# A helical minibinder against a STAS domain

The binder covers a largely helical surface of a STAS domain-containing protein from Gammaproteobacteria, where aromatic and aliphatic side chains lie among polar and charged ones. It has 65 residues and meets this surface with two helices.

Target sequence: MVVSERFESRVSSEVSAGGEELVIRVAGNFDFNVHRDFQRAYRNVSPAPKVFLVDLSATEHLDSAALGMLLLLRDYCAELSHEGEQPRVELMNANAHVSHILHVSNFDQIFSIC

Starting binder: SNLTEEDVEFYQRAKRAFKKYERMLKRRLKELKETGEDTEEIKENIRFAKRLIKEAEEVLEEYFN

Structure prediction before any mutation:
Amino acid sequence: MVVSERFESRVSSEVSAGGEELVIRVAGNFDFNVHRDFQRAYRNVSPAPKVFLVDLSATEHLDSAALGMLLLLRDYCAELSHEGEQPRVELMNANAHVSHILHVSNFDQIFSIC
Amino acid sequence: SNLTEEDVEFYQRAKRAFKKYERMLKRRLKELKETGEDTEEIKENIRFAKRLIKEAEEVLEEYFN
């Protein structure tokens, strides 16, 4: 089996029982090449979850395009506000390298990072 | 570069998001100055936001000319 399937399907997502949480995972490089799949992972979910979890456990690196995608997700969640409630965006399981990038970008001050 | 129209739209949206982020940081800087709190970290974050904006602009400039 060849591993030619490493193209844009590096993004996966799943909804928890009850629809409360959406988990989005990005494997390898979180970069420009995943922007369509990343957006599709969260825009096609109905009803809207209460939490958008970005699981970075398989993420080896992220760059400025990924930072843009995270900000766009946050803006999307702000648009979903209903009855004074806004869905949360949480970033989790970042390795040391990715955590450092998030820290120097000040993203640890505007996202919940676990 | 081999950007599609959709890719250009992504960079346009990301650039706008980076500018919104920079404006938020500048408002925080103004608040810190008014309270006399330290401003060096927020200034570094503003410089970083400006670099993100410039990077997006350079990608878009290559596409349009």

The structures and binding effects described here, however plausible, are computed rather than measured. Every change is made in the binder, and each variant is built from and compared with the running best, initially the starting design.

Variant 1 changes Glu6 to Trp and Glu55 to Arg. Glu6, in the first helix, forms a salt bridge with target Arg36; Glu55, in the second, hydrogen-bonds to target Ser64. The pair is predicted to diminish binding sharply. No reliable pose emerges, so the cause is uncertain, though losing an acid beside Arg36 may contribute.

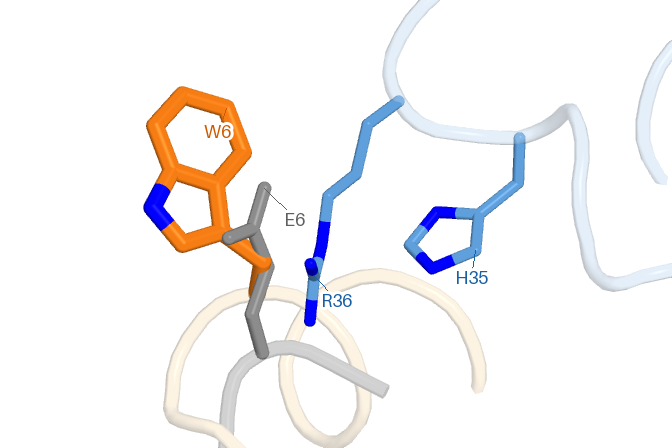
Glu6 to Trp near target His35 and Arg36, with the old side chain gray, the new one orange and target residues blue. The close-ups each come from a single predicted structure, whose polar contacts are dashed; the description keeps to bonds found in a majority of the models.

Variant 2 changes Leu3 to Phe, Glu6 to Asp and Arg28 to Pro. Leu3, in the opening loop, rests on target Phe32, Glu6 pairs with target Arg36, and Arg28 grazes target Asn106. Together they are predicted to diminish binding greatly. Phe3 and Asp6 keep their partners, but binder Met24 leaves target Ile110 and binder Leu52 leaves target Leu67. Proline, lacking a backbone NH, may disturb the first helix.

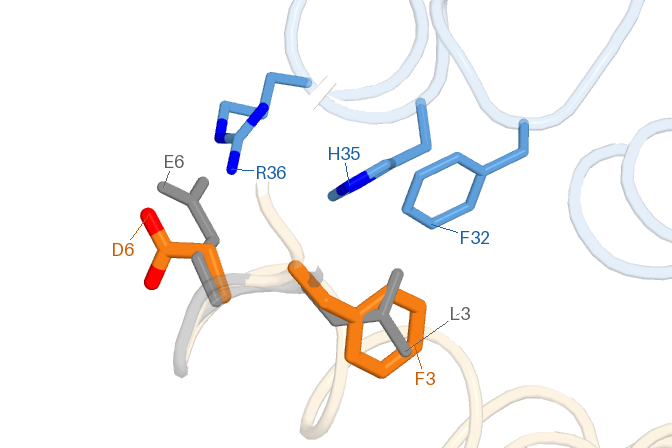
Glu6 to Asp and Leu3 to Phe, with target Phe32, His35 and Arg36.

Variant 3 changes Lys20 to Arg, Asn45 to Ala and Val59 to Leu. Lys20 forms a salt bridge with target Asp75, Asn45 hydrogen-bonds to target Asn106, and Val59 has no lasting target contact. This combination is predicted to boost binding and becomes the running best. Arg20 keeps the bridge, Ala45 only brushes target residues 104 to 106, and Leu59 stays clear. All three new residues favor helices, which might help, but none can be credited alone.

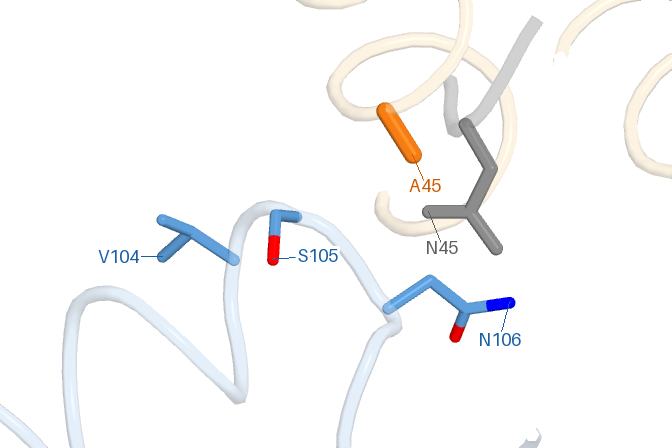
Asn45 to Ala beside target Val104, Ser105 and Asn106.

Variant 4 changes Phe10 to Gly and Phe48 to Asn. Phe10 sits among target Phe32, His35, Ala65, Met69 and Leu72, while Phe48 lies against target Leu67 and Ser105. Predicted binding diminishes steeply. The complex cannot be modelled with confidence, probably because both helices lose a large nonpolar contact.

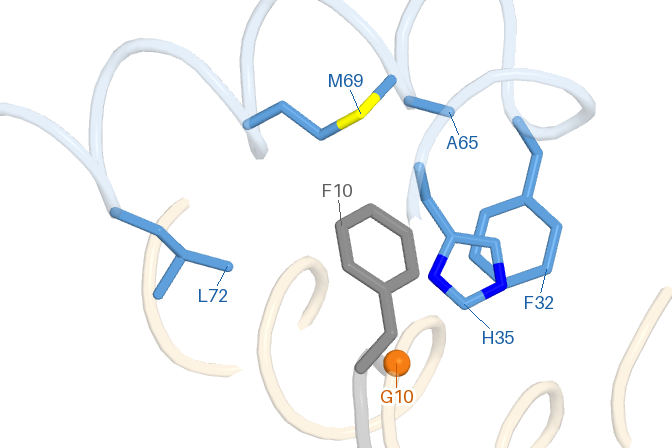
Phe10 to Gly among target Phe32, His35, Ala65, Met69 and Leu72.

Variant 5 changes Phe10 to Lys and Arg20 to Leu, replacing the ring in that five-residue pocket and the partner of target Asp75. The result is predicted to diminish binding severely. No dependable pose is found. Burying lysine's charge in a mostly nonpolar pocket would be costly, and leucine cannot form a salt bridge.

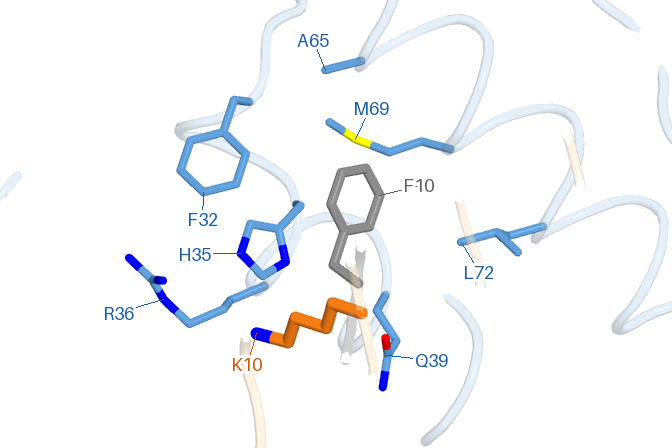
Phe10 to Lys, laid onto the earlier design's pose, with target Phe32, His35, Ala65, Met69 and Leu72.

Variant 6 changes Phe10 to Ser and Arg13 to Tyr. Phe10 fills its pocket, and Arg13 lies on target Leu72, near the like charge of target Arg43. These changes are predicted to diminish binding greatly. The placement is again uncertain; serine is probably too small and polar to stand in for the ring.

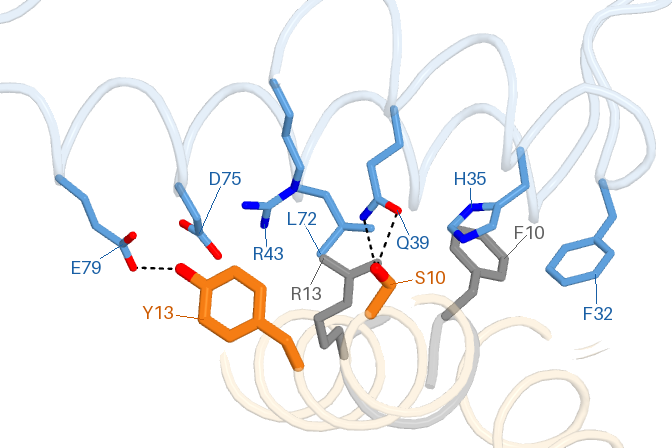
Phe10 to Ser and Arg13 to Tyr, near target Phe32, His35, Arg43 and Leu72.

Variant 7 changes Phe10 to Met, Tyr21 to Trp and Leu25 to Asn. Phe10 occupies the pocket, and Leu25 touches target Asn106. Tyr21 contacts target Leu71, Phe107 and Ile110 and hydrogen-bonds to the target backbone at Ser105. Binding is predicted to diminish by a wide margin. Trp21 keeps the backbone bond and Asn25 bonds to Asn106, but Met10 reaches only target His35. This suggests that a flexible nonpolar chain fills the pocket less well than a ring, although the other changes may share the cost.

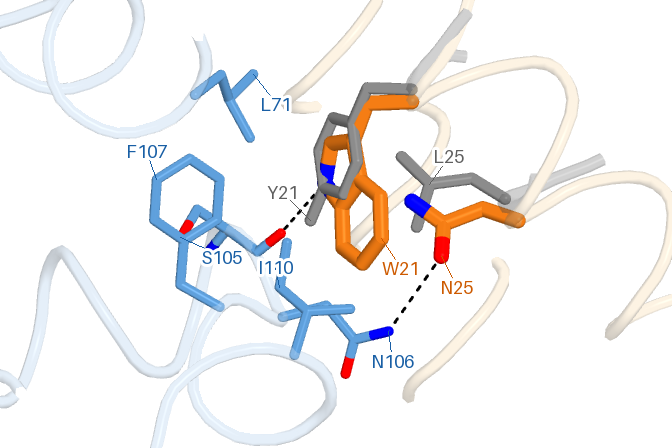
Tyr21 to Trp and Leu25 to Asn, with target Leu71, Ser105, Asn106, Phe107 and Ile110.

Variant 8 changes only Glu6 to Arg. In the running best, Glu6 leans on target Arg36 and forms a salt bridge with target Arg40. The reversal is predicted to diminish binding. Arg6 sits near Arg40, so repulsion probably replaces attraction.

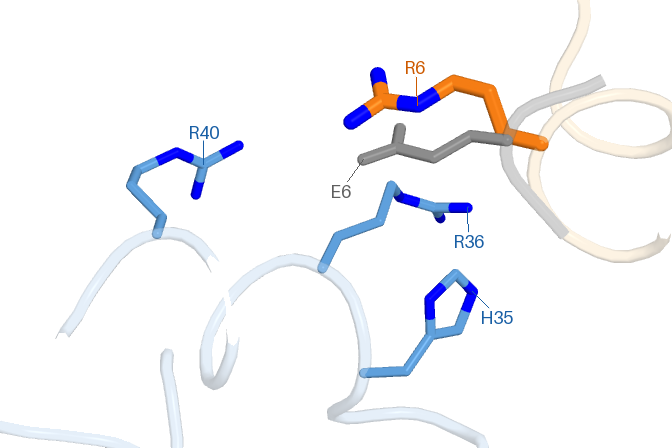
Glu6 to Arg beside target His35, Arg36 and Arg40.

Variant 9 changes Asp7 to Glu and Leu25 to Ala. Asp7 touches target Phe32, hydrogen-bonds to target His35 and pairs with target Arg36; Leu25 rests on target Asn106. Together the changes are predicted to diminish binding strongly. Glu7 keeps only the Phe32 contact, and Ala25 loses hold of the target. An extra methylene may misplace the carboxylate even though the charge is preserved.

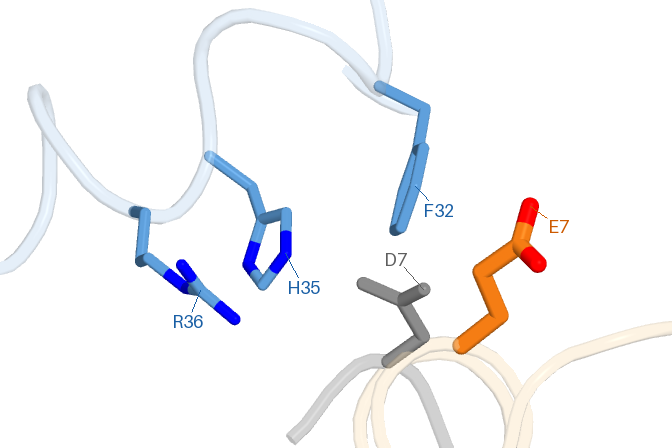
Asp7 to Glu with target Phe32, His35 and Arg36.

Variant 10 changes Tyr11 to Trp, where the tyrosine lies against target Phe32. This single change is predicted to boost binding, and Trp11 joins the running best. The indole reaches target Ala65 as well as Phe32, likely burying more nonpolar surface. Binder Thr4 and Glu6 also gain polar contacts with target Arg36.

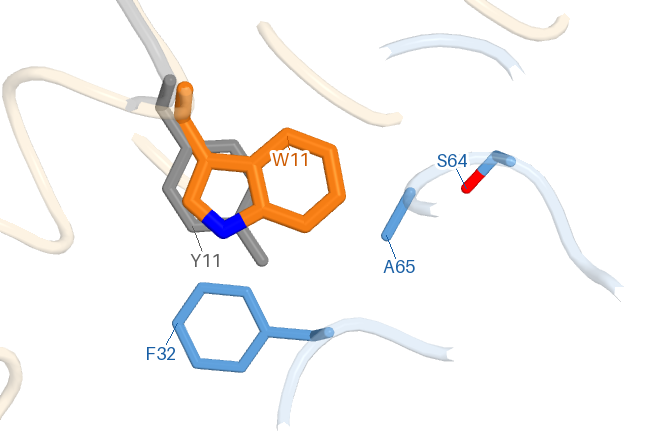
Tyr11 to Trp near target Phe32, Ser64 and Ala65.

Variant 11 changes Glu6 to Gly, Asp7 to Gln and Trp11 to Asn. Both acids pair with target Arg36, and Trp11 covers target Phe32 and Ala65. Predicted binding diminishes drastically. Both salt bridges vanish, Gln7 retains only Phe32, and Asn11 makes no stable contact. The loss of charge pairing and aromatic packing together plausibly explains the fall.

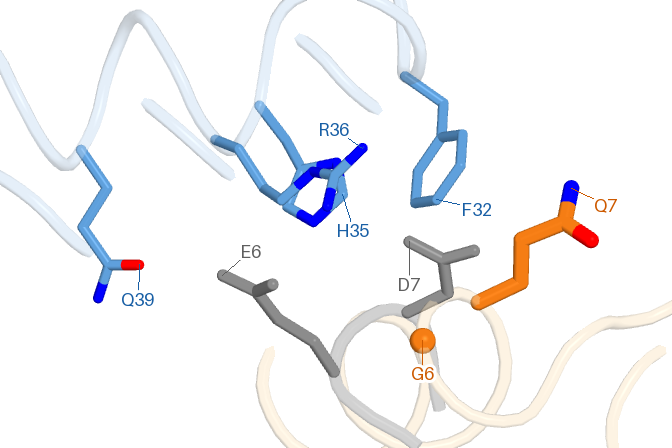
Asp7 to Gln and Glu6 to Gly, with target Phe32, His35 and Arg36.

Variant 12 changes Phe18 to Leu and Phe48 to Val. Phe18 covers target Leu67, Gly68 and Leu71; Phe48 meets target Leu67, Val104 and Ser105. The pair is predicted to diminish binding greatly. Leu18 holds only Leu71, and Val48 merely skims Val104 and Ser105. Both remain nonpolar but appear too small to reach Leu67.

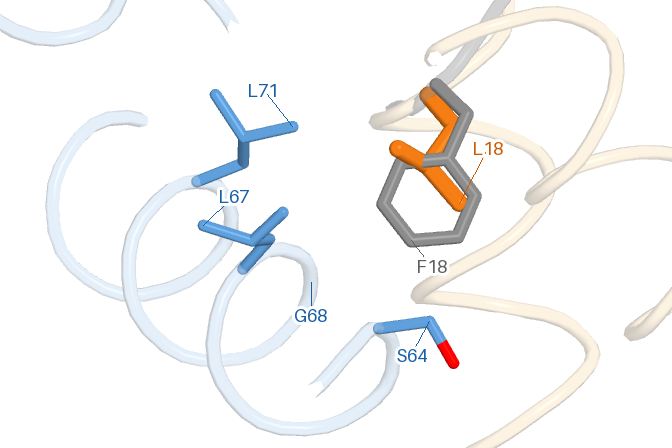
Phe18 to Leu beside target Ser64, Leu67, Gly68 and Leu71.

Variant 13 changes Tyr63 to His, at a second-helix position without persistent target contact. Predicted binding is essentially unchanged, and the running best stands. His63 also lies away from the target, which likely explains the indifference.

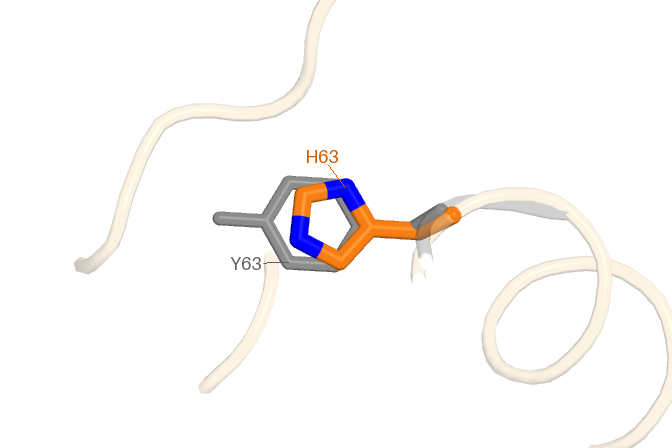
Tyr63 to His, with no target residue close enough to draw.

Variant 14 changes Ala14 to Ser, where the alanine lightly touches target Gly68 and Leu72. The change is predicted to leave binding about the same and is not kept. Serine makes the same faint contacts, so its hydroxyl seems to be accommodated without benefit.

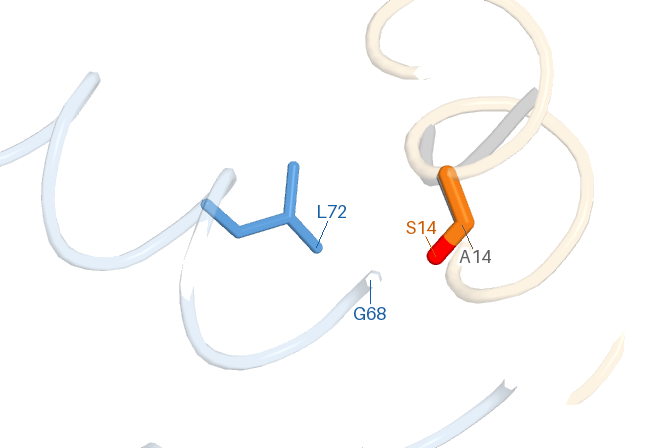
Ala14 to Ser facing target Gly68 and Leu72.

Variant 15 changes Phe10 to Tyr and Arg13 to Leu. Phe10 fills the pocket, and Arg13 lies on target Leu72 near target Arg43. The variant is predicted to diminish binding. Yet Tyr10 keeps all five neighbors and adds a hydrogen bond to the target backbone at Ala65, while Leu13 keeps Leu72 without the charge conflict. These contacts do not explain the decline, though a few others lapse, including binder Thr4 with target Arg36.

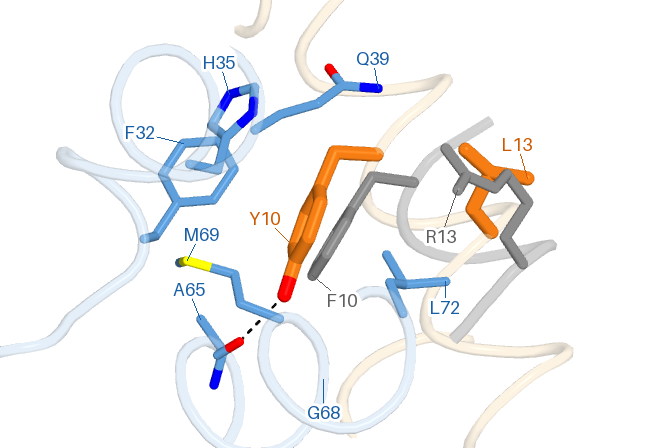
Phe10 to Tyr and Arg13 to Leu, with target Phe32, His35, Ala65, Met69 and Leu72.

Variant 16 changes Leu3 to Gly and Leu52 to Phe. Leu3 only grazes target Phe32, and Leu52 contacts target Ser64 and Leu67. Predicted binding holds about level, so neither change is carried forward. The Gly3 backbone hydrogen-bonds to target Arg36, while Phe52 keeps only Ser64 and binder Glu55 loses its bond to that serine. Gains and losses may cancel.

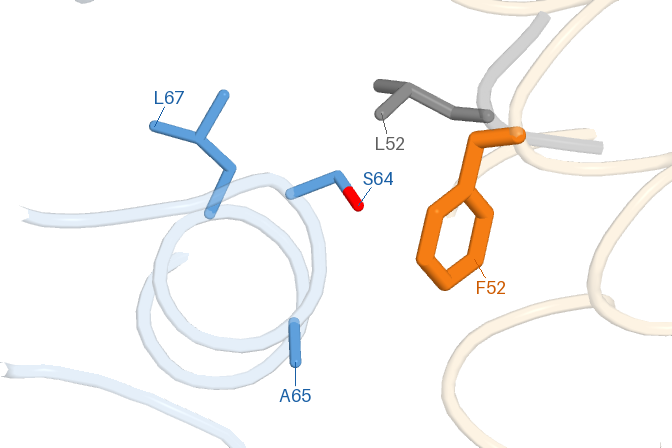
Leu52 to Phe near target Ser64, Ala65 and Leu67.

Variant 17 changes Tyr21 to His and Glu55 to Gln. Tyr21 touches target Leu71, Phe107 and Ile110 and bonds to the target backbone at Ser105; Glu55 bonds to target Ser64. The pair is predicted to boost binding and becomes the running best. His21 keeps all but the Leu71 contact, and Gln55 keeps the Ser64 bond. A neutral amide may be cheaper to bury than a carboxylate, but the contacts show no clear reason for the gain.

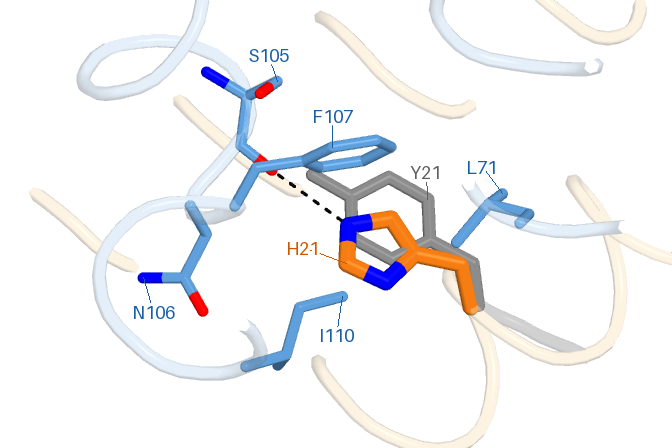
Tyr21 to His with target Leu71, Ser105, Asn106, Phe107 and Ile110.

Variant 17 is the best design overall, with a confidently modelled interface and far stronger predicted binding than the start. It carries Trp11, Arg20, His21, Ala45, Gln55 and Leu59.

Final binder: SNLTEEDVEFWQRAKRAFKRHERMLKRRLKELKETGEDTEEIKEAIRFAKRLIKQAEELLEEYFN

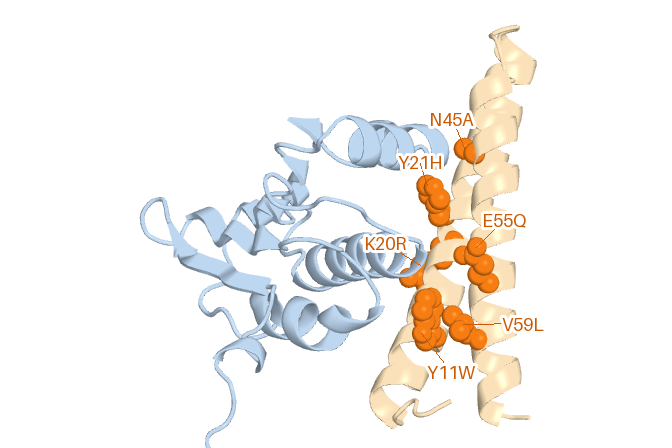
The final complex, target pale blue and binder pale orange, with side chains that differ from the start as orange spheres.

The predictions favor a binder that lays large aromatic rings on this target's nonpolar surface: Phe10 in the pocket between target Phe32 and Leu72, Trp11 over target Phe32 and Ala65, and Phe18 and Phe48 around target Leu67. Of these, only Trp11 was tested alone.

Around that core they favor acids at binder positions 6 and 7, with Asp at 7, facing target Arg36, and a basic residue at 20 for target Asp75. At 21 they favor a ring that can hydrogen-bond to the target backbone at Ser105, at 25 a leucine against target Asn106, and at 55 a partner for target Ser64. Positions 14 and 63 tolerate the modest changes tried. The predictions argue against smaller or charged replacements for the core rings, a positive charge at 6 and, less certainly, proline within the first helix.